# Tuning a minibinder against a DUF4352 protein

The target was a DUF4352 domain-containing protein from Streptomyces griseofuscus.

Target sequence: MGAKKVINDGANDVHLVIQAAEYEQPYKGPQPQKPEDFQGGDVWATIYVKVCNLSGPDISVSQTPWSLEYADGTSIEVTGSTGGDMPKPEFPMDRAVEAGRCAAGLIAYPVPSDKKPERVVYAPDGLDPVEWAADK

Starting binder: GKLTLYPNPKDYKNNPKLFKYLQKLAREYPTKKKGEKKMKKLLRKAGVSPKNFKMLKVDPKKGEFTFKIVMTREDLRKFMKVLMEEAKKQ

Folding the sequences together gives this model.
């Protein structure tokens, strides 16, 4: 966790700096009391992420390409719920980011209370996946 | 406060019947207009206002809806209850 990584895809004119900065389980800030039964998980966990558009056209950022992967090969993705009582400052679900600008914030996951993910994965459509080890 | 919901089909691993039901709907209602009409009907059945619903994409080959809706947490619970009940009828 914490390393800044660079994506350069000249074919699509995409030039990013990305970071999975922090993992917190359980999340201790303001939040819904627990995940809904249909969401799974026992507690909320968060990652703090940042995406900077270095140059080229506007990019669209979202929570959806960010996931948690576990040692047993399973993964946990976002619930798709944003706003309201979800952890803040919140990483956007659908926002354009101009060249020279960044987006940053928290993404929340409904996780088992008794285990931690092995890694955080950023896998947007059309780009190769990038990973961070969750335990630093 | 109000939530903005962007469902991800991969998040239905705890509810495999619901996942299959939504895939069936995306294949049965394969355009944005048809999918939007069907999902708004399900929202009305749940007692949730469909005014903030927007179908963004339908992929009938993958069996996926991409949509956005603004609702309270209570309305999310009502909507999910109806979806899960409909999925059990399959």
């Amino acid at each position: 966790m914490g390393a800044k990584k660079v994506i350069n895809d000249g074919a699509n004119d995409v030039h990013l700096v990305i970071q999975a900065a922090e993992y917190e389980q359980p999340y201790k800030g303001p939040q819904p009391q627990k995940p809904e039964d249909f969401q799974g998980g026992d507690v909320w966990a968060t990652i703090y992420v940042k995406v900077c558009n270095l140059s080229g056209p506007d990019i669209s950022v979202s929570q959806t390409p960010w996931s948690l992967e576990y040692a047993d090969g399973t993964s946990i993705e976002v619930t798709g719920s944003t706003g309201g009582d979800m952890p803040k400052p919140e990483f956007p679900m659908d926002r354009a980011v101009e060249a020279g600008r960044c987006a940053a914030g928290l993404i929340a996951y409904p996780v088992p209370s008794d285990k931690k993910p092995e890694r955080v994965v950023y896998a947007p459509d059309g780009l190769d996946p990038v990973e961070w080890a969750a335990d630093k | 406060g109000k939530l903005t919901l962007y469902p991800n089909p991969k998040d239905y691993k705890n509810n495999p019947k619901l996942f299959k039901y939504l895939q069936k709907l995306a294949r049965e209602y394969p355009t944005k207009k048809k999918g939007e009409k069907k999902m708004k009907k399900l929202l009305r059945k749940a007692g949730v206002s469909p005014k903030n619903f927007k179908m963004l994409k339908v992929d009938p080959k993958k069996g996926e809806f991409t949509f956005k809706i603004v609702m309270t947490r209570e309305d999310l619970r009502k909507f999910m209850k109806v979806l899960m009940e409909e999925a059990k009828k399959q």

All structures and binding outcomes here were computed, and none was measured.

## 1. K2E and Y6T

Introduced together, K2E and Y6T improved predicted binding. In the binder's first strand, the smaller Thr6 kept a backbone hydrogen bond to target Gly80 and contact with Met93, but lost Asp94. Binder Asn8 gained contacts with target Thr64 and Val78, and binder Asp11 no longer sat near the like-charged target Glu77. Neither swap could be credited alone, and both entered the baseline, the best design so far.

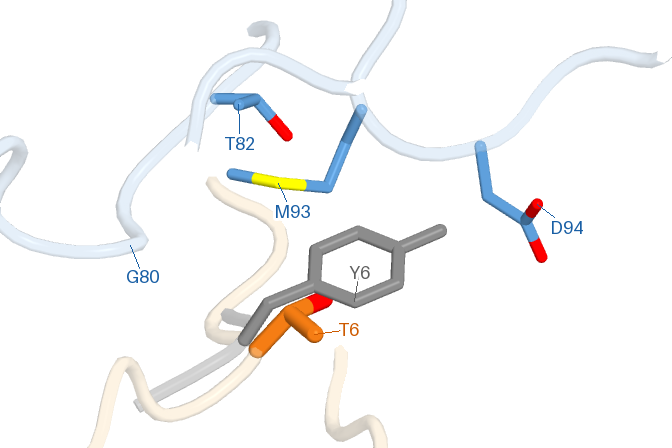
Y6T beside target Gly80, Thr82, Met93 and Asp94, with the old side chain gray, the new one orange and target residues blue. Each close-up shows one of several predicted models, with close polar atoms joined by dashes; only those that persist from model to model count as bonds in the text.

## 2. L5R and R77F

With L5R and R77F, predicted engagement of the target waned sharply. The candidate could not be placed reliably, so its contacts were unknown. Phenylalanine could not reproduce the salt bridge from Arg77, in the binder's third helix, to target Glu36, though the new charge in the first strand may also have hurt. Both swaps were dropped.

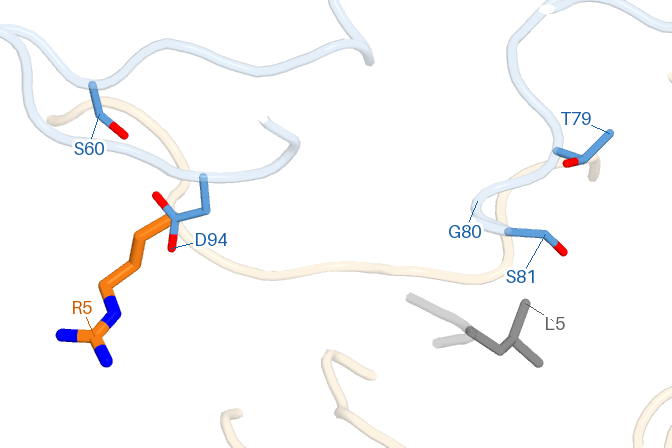
L5R, overlaid on the earlier design's pose, near target Thr79, Gly80 and Ser81.

## 3. T6Y, D11Q and G35M

The T6Y, D11Q and G35M candidate, set against the baseline, was a far stronger binder in the predictions. The restored Tyr6 lay against target Thr82, Met93 and Asp94. In the following loop, neutral Gln11 settled against target Thr79, and binder Lys13 formed a salt bridge with target Glu77. Met35, in the second helix, made no lasting contact.

Removing a negative charge near Glu77 plausibly helped, but the swaps were not separated. All three were kept.

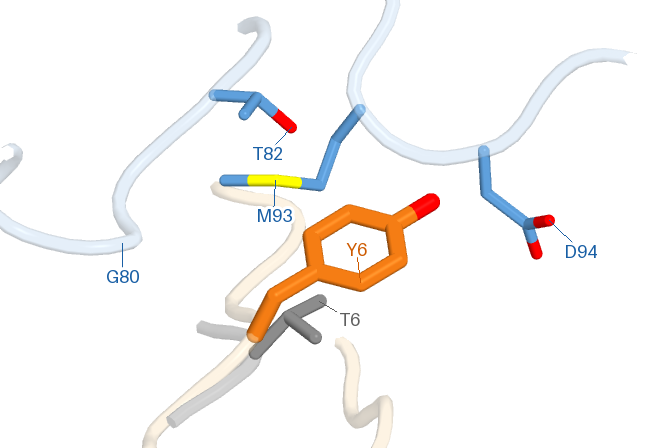
T6Y with target Gly80, Thr82, Met93 and Asp94.

## 4. L3F

On its own, L3F impaired predicted binding. Leu3, in the binder's first strand, had only skimmed the target loop from Ser81 to Met86, whereas phenylalanine pressed against Gly84 and Met86. The added contact did not explain the decline, and leucine stayed.

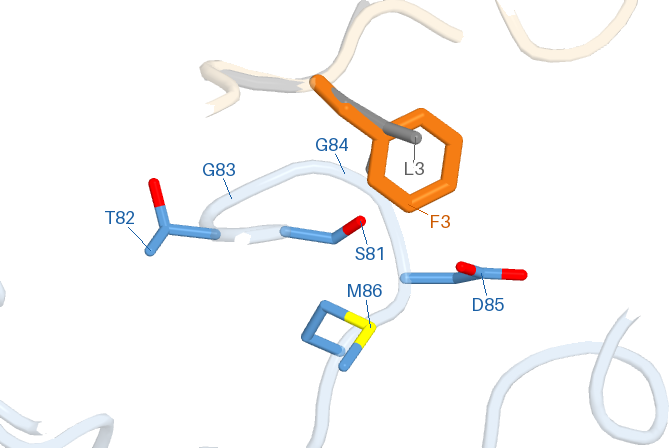
L3F along the target loop from Ser81 to Met86.

## 5. T4D and L5F

With T4D and L5F, modelled engagement persisted almost unchanged. Binder Asp4 preserved threonine's hydrogen bonds to target Thr82. These used the binder's backbone, which may explain the tolerance. Binder Phe5 leaned on target Gly80 instead of Ser81, while binder Glu2 lost its backbone bond to target Gly84. The baseline stood.

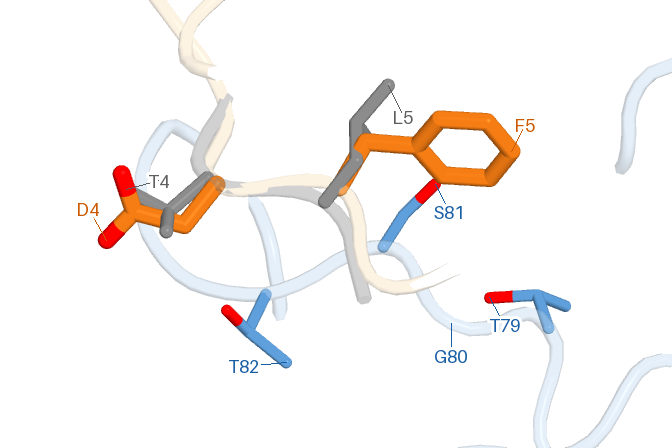
T4D and L5F beside target Thr79, Gly80, Ser81 and Thr82.

## 6. L5V and R73M

The L5V and R73M candidate was predicted to be roughly equivalent to the baseline. The shorter Val5 hardly reached the target. In the binder's third helix, Met73 gave up arginine's salt bridges to target Glu36 and Asp85 and rested against Glu36 and Phe38. Nonpolar contact may have offset the lost charge pairing. Neither swap was adopted.

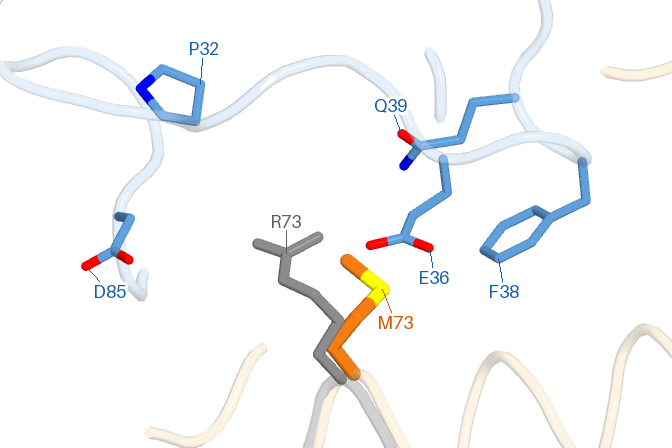
R73M among target Pro32, Glu36, Phe38, Gln39 and Asp85.

## 7. Y6F, N14D and R77K

Combining Y6F, N14D and R77K weakened predicted binding. Without tyrosine's hydroxyl, binder Phe6 lost contact with target Asp94. Binder Asp14 lost asparagine's faint touch on target Gln39 and Gly40, while binder Lys77 kept the salt bridge to target Glu36. The missing hydroxyl or the added negative charge could have been responsible, and the candidate was set aside.

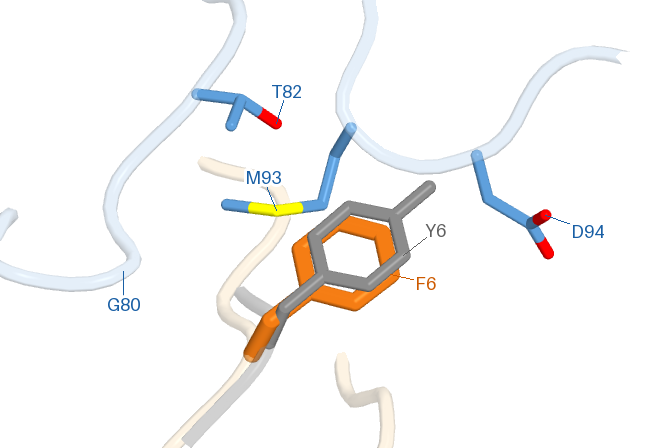
Y6F with target Gly80, Thr82, Met93 and Asp94.

## 8. L3Q and Y12W

For the L3Q and Y12W candidate, computed engagement fell steeply. Binder Gln3 hydrogen-bonded to target Ser81 and Asp85, and Trp12, in the binder's loop, lay against target Phe38. However, binder Tyr6 lost target Thr82, and binder Gln11 lost target Thr79. The new contacts may have come at the expense of the existing fit. Both swaps were discarded.

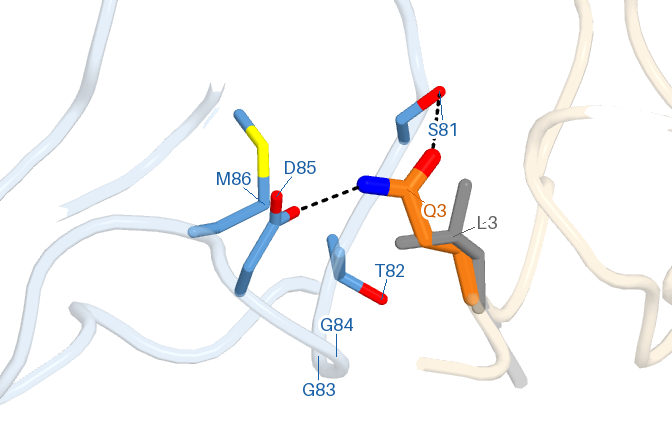
L3Q beside target Ser81 through Met86.

## 9. R77S

The R77S candidate was a weaker predicted binder than the baseline. Binder Arg77 had both lain against target Glu36 and paired with its charge, while the short, neutral serine scarcely reached it. This lone swap suggested that a long, positive side chain mattered here, and arginine remained.

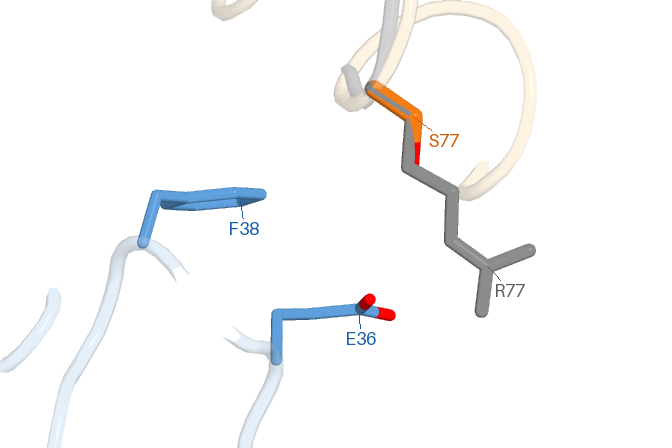
R77S near target Glu36 and Phe38.

## 10. E2Y

Introducing E2Y had little effect on predicted binding. At the binder's N-terminus, Tyr2 only brushed target Gly83 and Gly84, losing the backbone hydrogen bond to Gly84. That bond appeared dispensable, and the baseline kept Glu2.

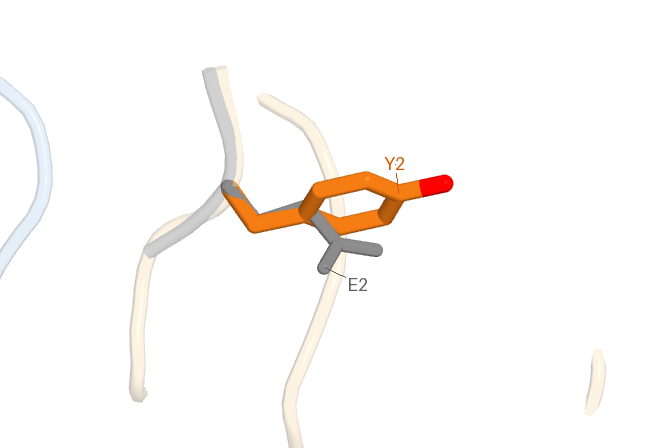
E2Y, with no target residue near enough to be drawn.

## 11. L3I and R73Q

With L3I and R73Q, predicted engagement waned. Binder Ile3 still only grazed the target loop, while binder Gln73 traded its salt bridges and packing for a hydrogen bond to target Glu36. Because the earlier Met73 candidate had held level without those bridges, lost charge alone seemed an incomplete explanation. Reduced packing or the branched isoleucine may have contributed, and neither swap was kept.

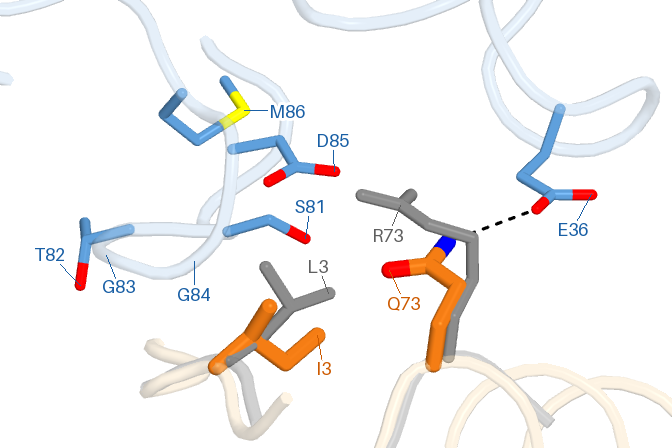
L3I and R73Q with target Glu36 and Ser81 through Met86.

## 12. L3E and M80L

The L3E and M80L candidate was computed to be a much weaker binder than the baseline. No trustworthy binding arrangement emerged, so any explanation was tentative. Binder Glu3 would have brought negative charge near target Asp85, and Leu80 might have fitted target Phe38 less well than the flexible methionine in the binder's third helix. Both were dropped.

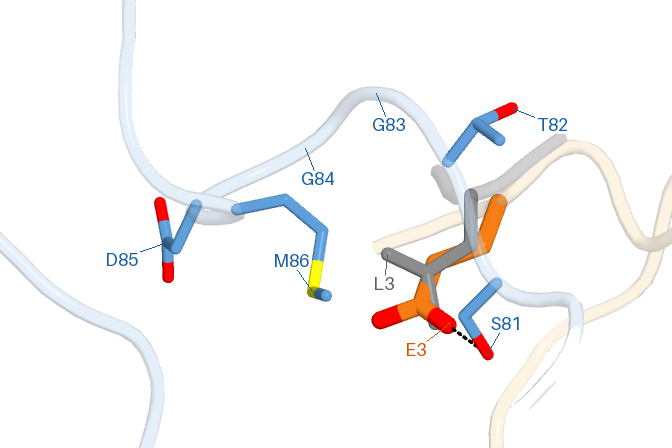
L3E and the target stretch from Ser81 to Met86.

## 13. R73Y

Alone, R73Y left predicted binding essentially unchanged. Binder Tyr73 let go of target Pro32 and Glu36 but lay against Asp85 and hydrogen-bonded to it. A large neutral side chain could evidently stand in for arginine here, although Arg73 stayed in the baseline.

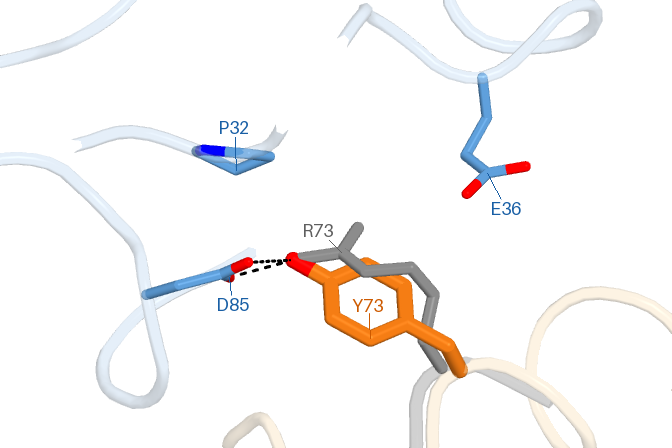
R73Y near target Pro32, Glu36 and Asp85.

## 14. L3F and L76E

With L3F and L76E, modelled engagement declined. Binder Phe3 again met target Gly84 and Met86. In the binder's third helix, Glu76 still touched target Phe38, but neighbouring Arg77 lost its packing against target Glu36. Since L3F alone had already been unfavorable, the effect of L76E remained unclear. The baseline was retained.

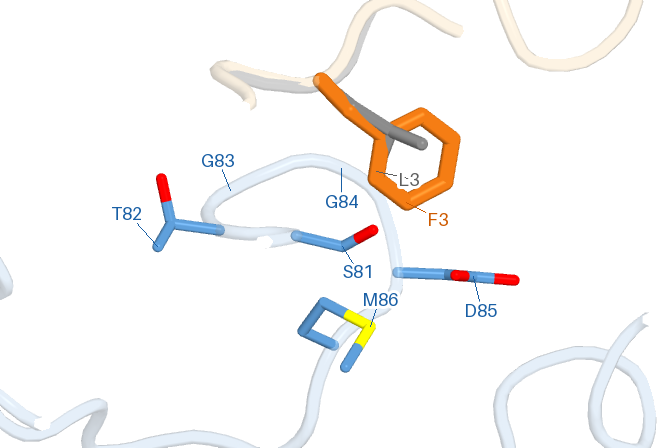
L3F beside target Ser81 through Met86, including Gly84.

## 15. Q11V, L76M and M80I

Against the baseline, the Q11V, L76M and M80I candidate was a far weaker predicted binder. Binder Val11 still met target Thr79, and binder Met76 and Ile80 both touched target Phe38, while binder Lys13 lost its packing against target Glu77. These modest changes did not account for so large a fall, though this was another severe drop involving the replacement of Met80. None was carried forward.

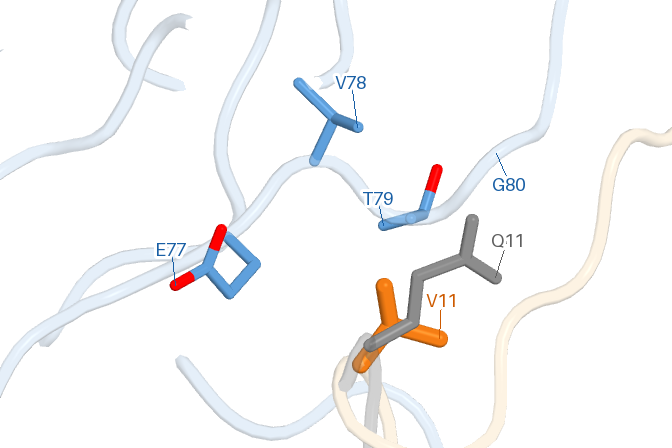
Q11V with target Glu77, Val78, Thr79 and Gly80.

## 16. L3M, Q11M and K13L

Together, L3M, Q11M and K13L impaired predicted binding. Binder Met3 stayed marginal to the interface, and binder Met11 spread across target Val78, Thr79 and Gly80. Binder Leu13, however, lost lysine's hydrogen bond to target Ser75 and its salt bridge with Glu77. That loss was a plausible cause, though it was not tested alone. The baseline held.

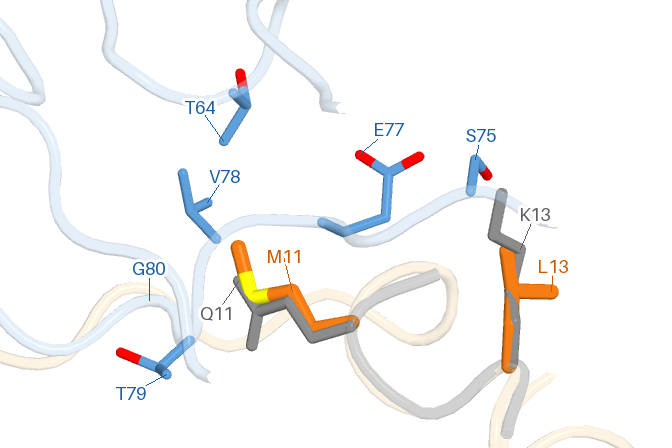
Q11M and K13L near target Thr64, Ser75 and Glu77 through Gly80.

## 17. P7F

With P7F, predicted engagement intensified. Neither proline nor phenylalanine at this position in the binder's first strand made sustained target contact. Nearby, binder Lys13 gained packing against target Ser75, binder Asn14 hydrogen-bonded to that residue's backbone, and binder Leu5 shifted from target Ser81 to Gly80. Binder Glu2 lost its bond to target Gly84.

The benefit was probably indirect, perhaps because removing proline's rigid ring let the strand and loop settle differently. The swap was kept.

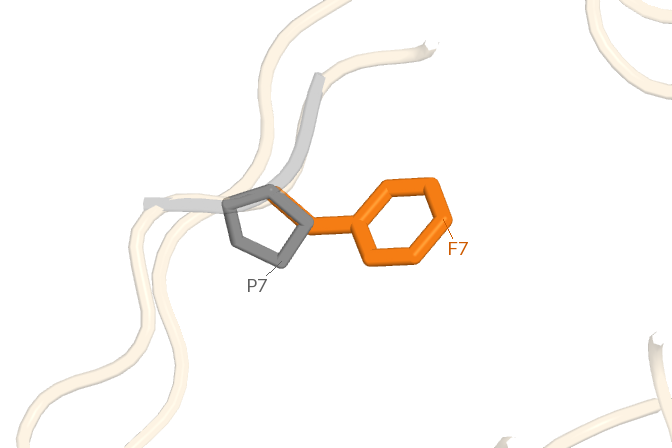
P7F, with no target residue within drawing range.

## The resulting design

The P7F candidate was the best overall, differing from the start by K2E, P7F, D11Q and G35M. It had a confidently modelled interface and was predicted to bind far better than the starting design.

Final binder: GELTLYFNPKQYKNNPKLFKYLQKLAREYPTKKKMEKKMKKLLRKAGVSPKNFKMLKVDPKKGEFTFKIVMTREDLRKFMKVLMEEAKKQ

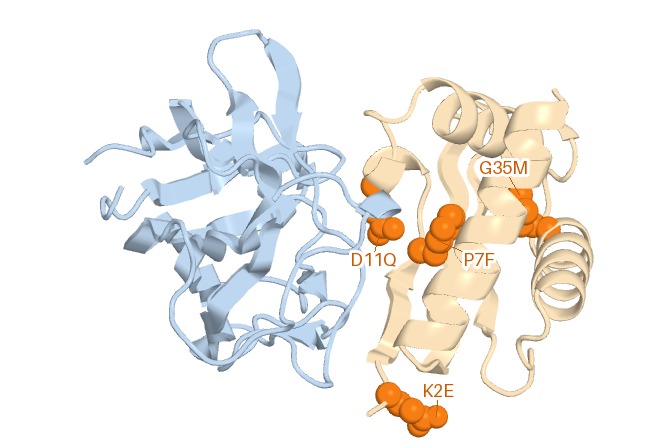
The whole final complex, with the target pale blue, the binder pale orange and side chains that differ from the start as orange spheres.

## What this target wants from a binder

The predictions favored a binder strand pairing through the backbones of positions 4 and 6 with target Thr82 and Gly80. Tyrosine at 6 also reached target Met93 and Asp94, while positions 4 and 5 tolerated some variety. Phenylalanine beat proline at 7. Leucine was the safest choice at 3, since every candidate replacing it fared worse, although only L3F was tested alone.

In the following binder loop, the favored design had neutral Gln11 against target Thr79, and Lys13 and Asn14 engaging target Ser75, with the lysine also pairing with Glu77. Binder Lys57 added a salt bridge to target Asp125, though it was never varied.

The binder's third helix covered target Phe38 with nonpolar Leu76, Met80 and Met84. The predictions favored a long, positive side chain at 77 for target Glu36, whereas 73 accepted arginine, tyrosine or, alongside L5V, methionine.

The changes to avoid were shortening binder Arg77 to serine, enlarging Leu3 to phenylalanine and, on evidence from combined swaps only, replacing Met80 or Lys13 or putting acidic side chains near the target's own. Extra contacts alone were no guarantee of better predicted binding.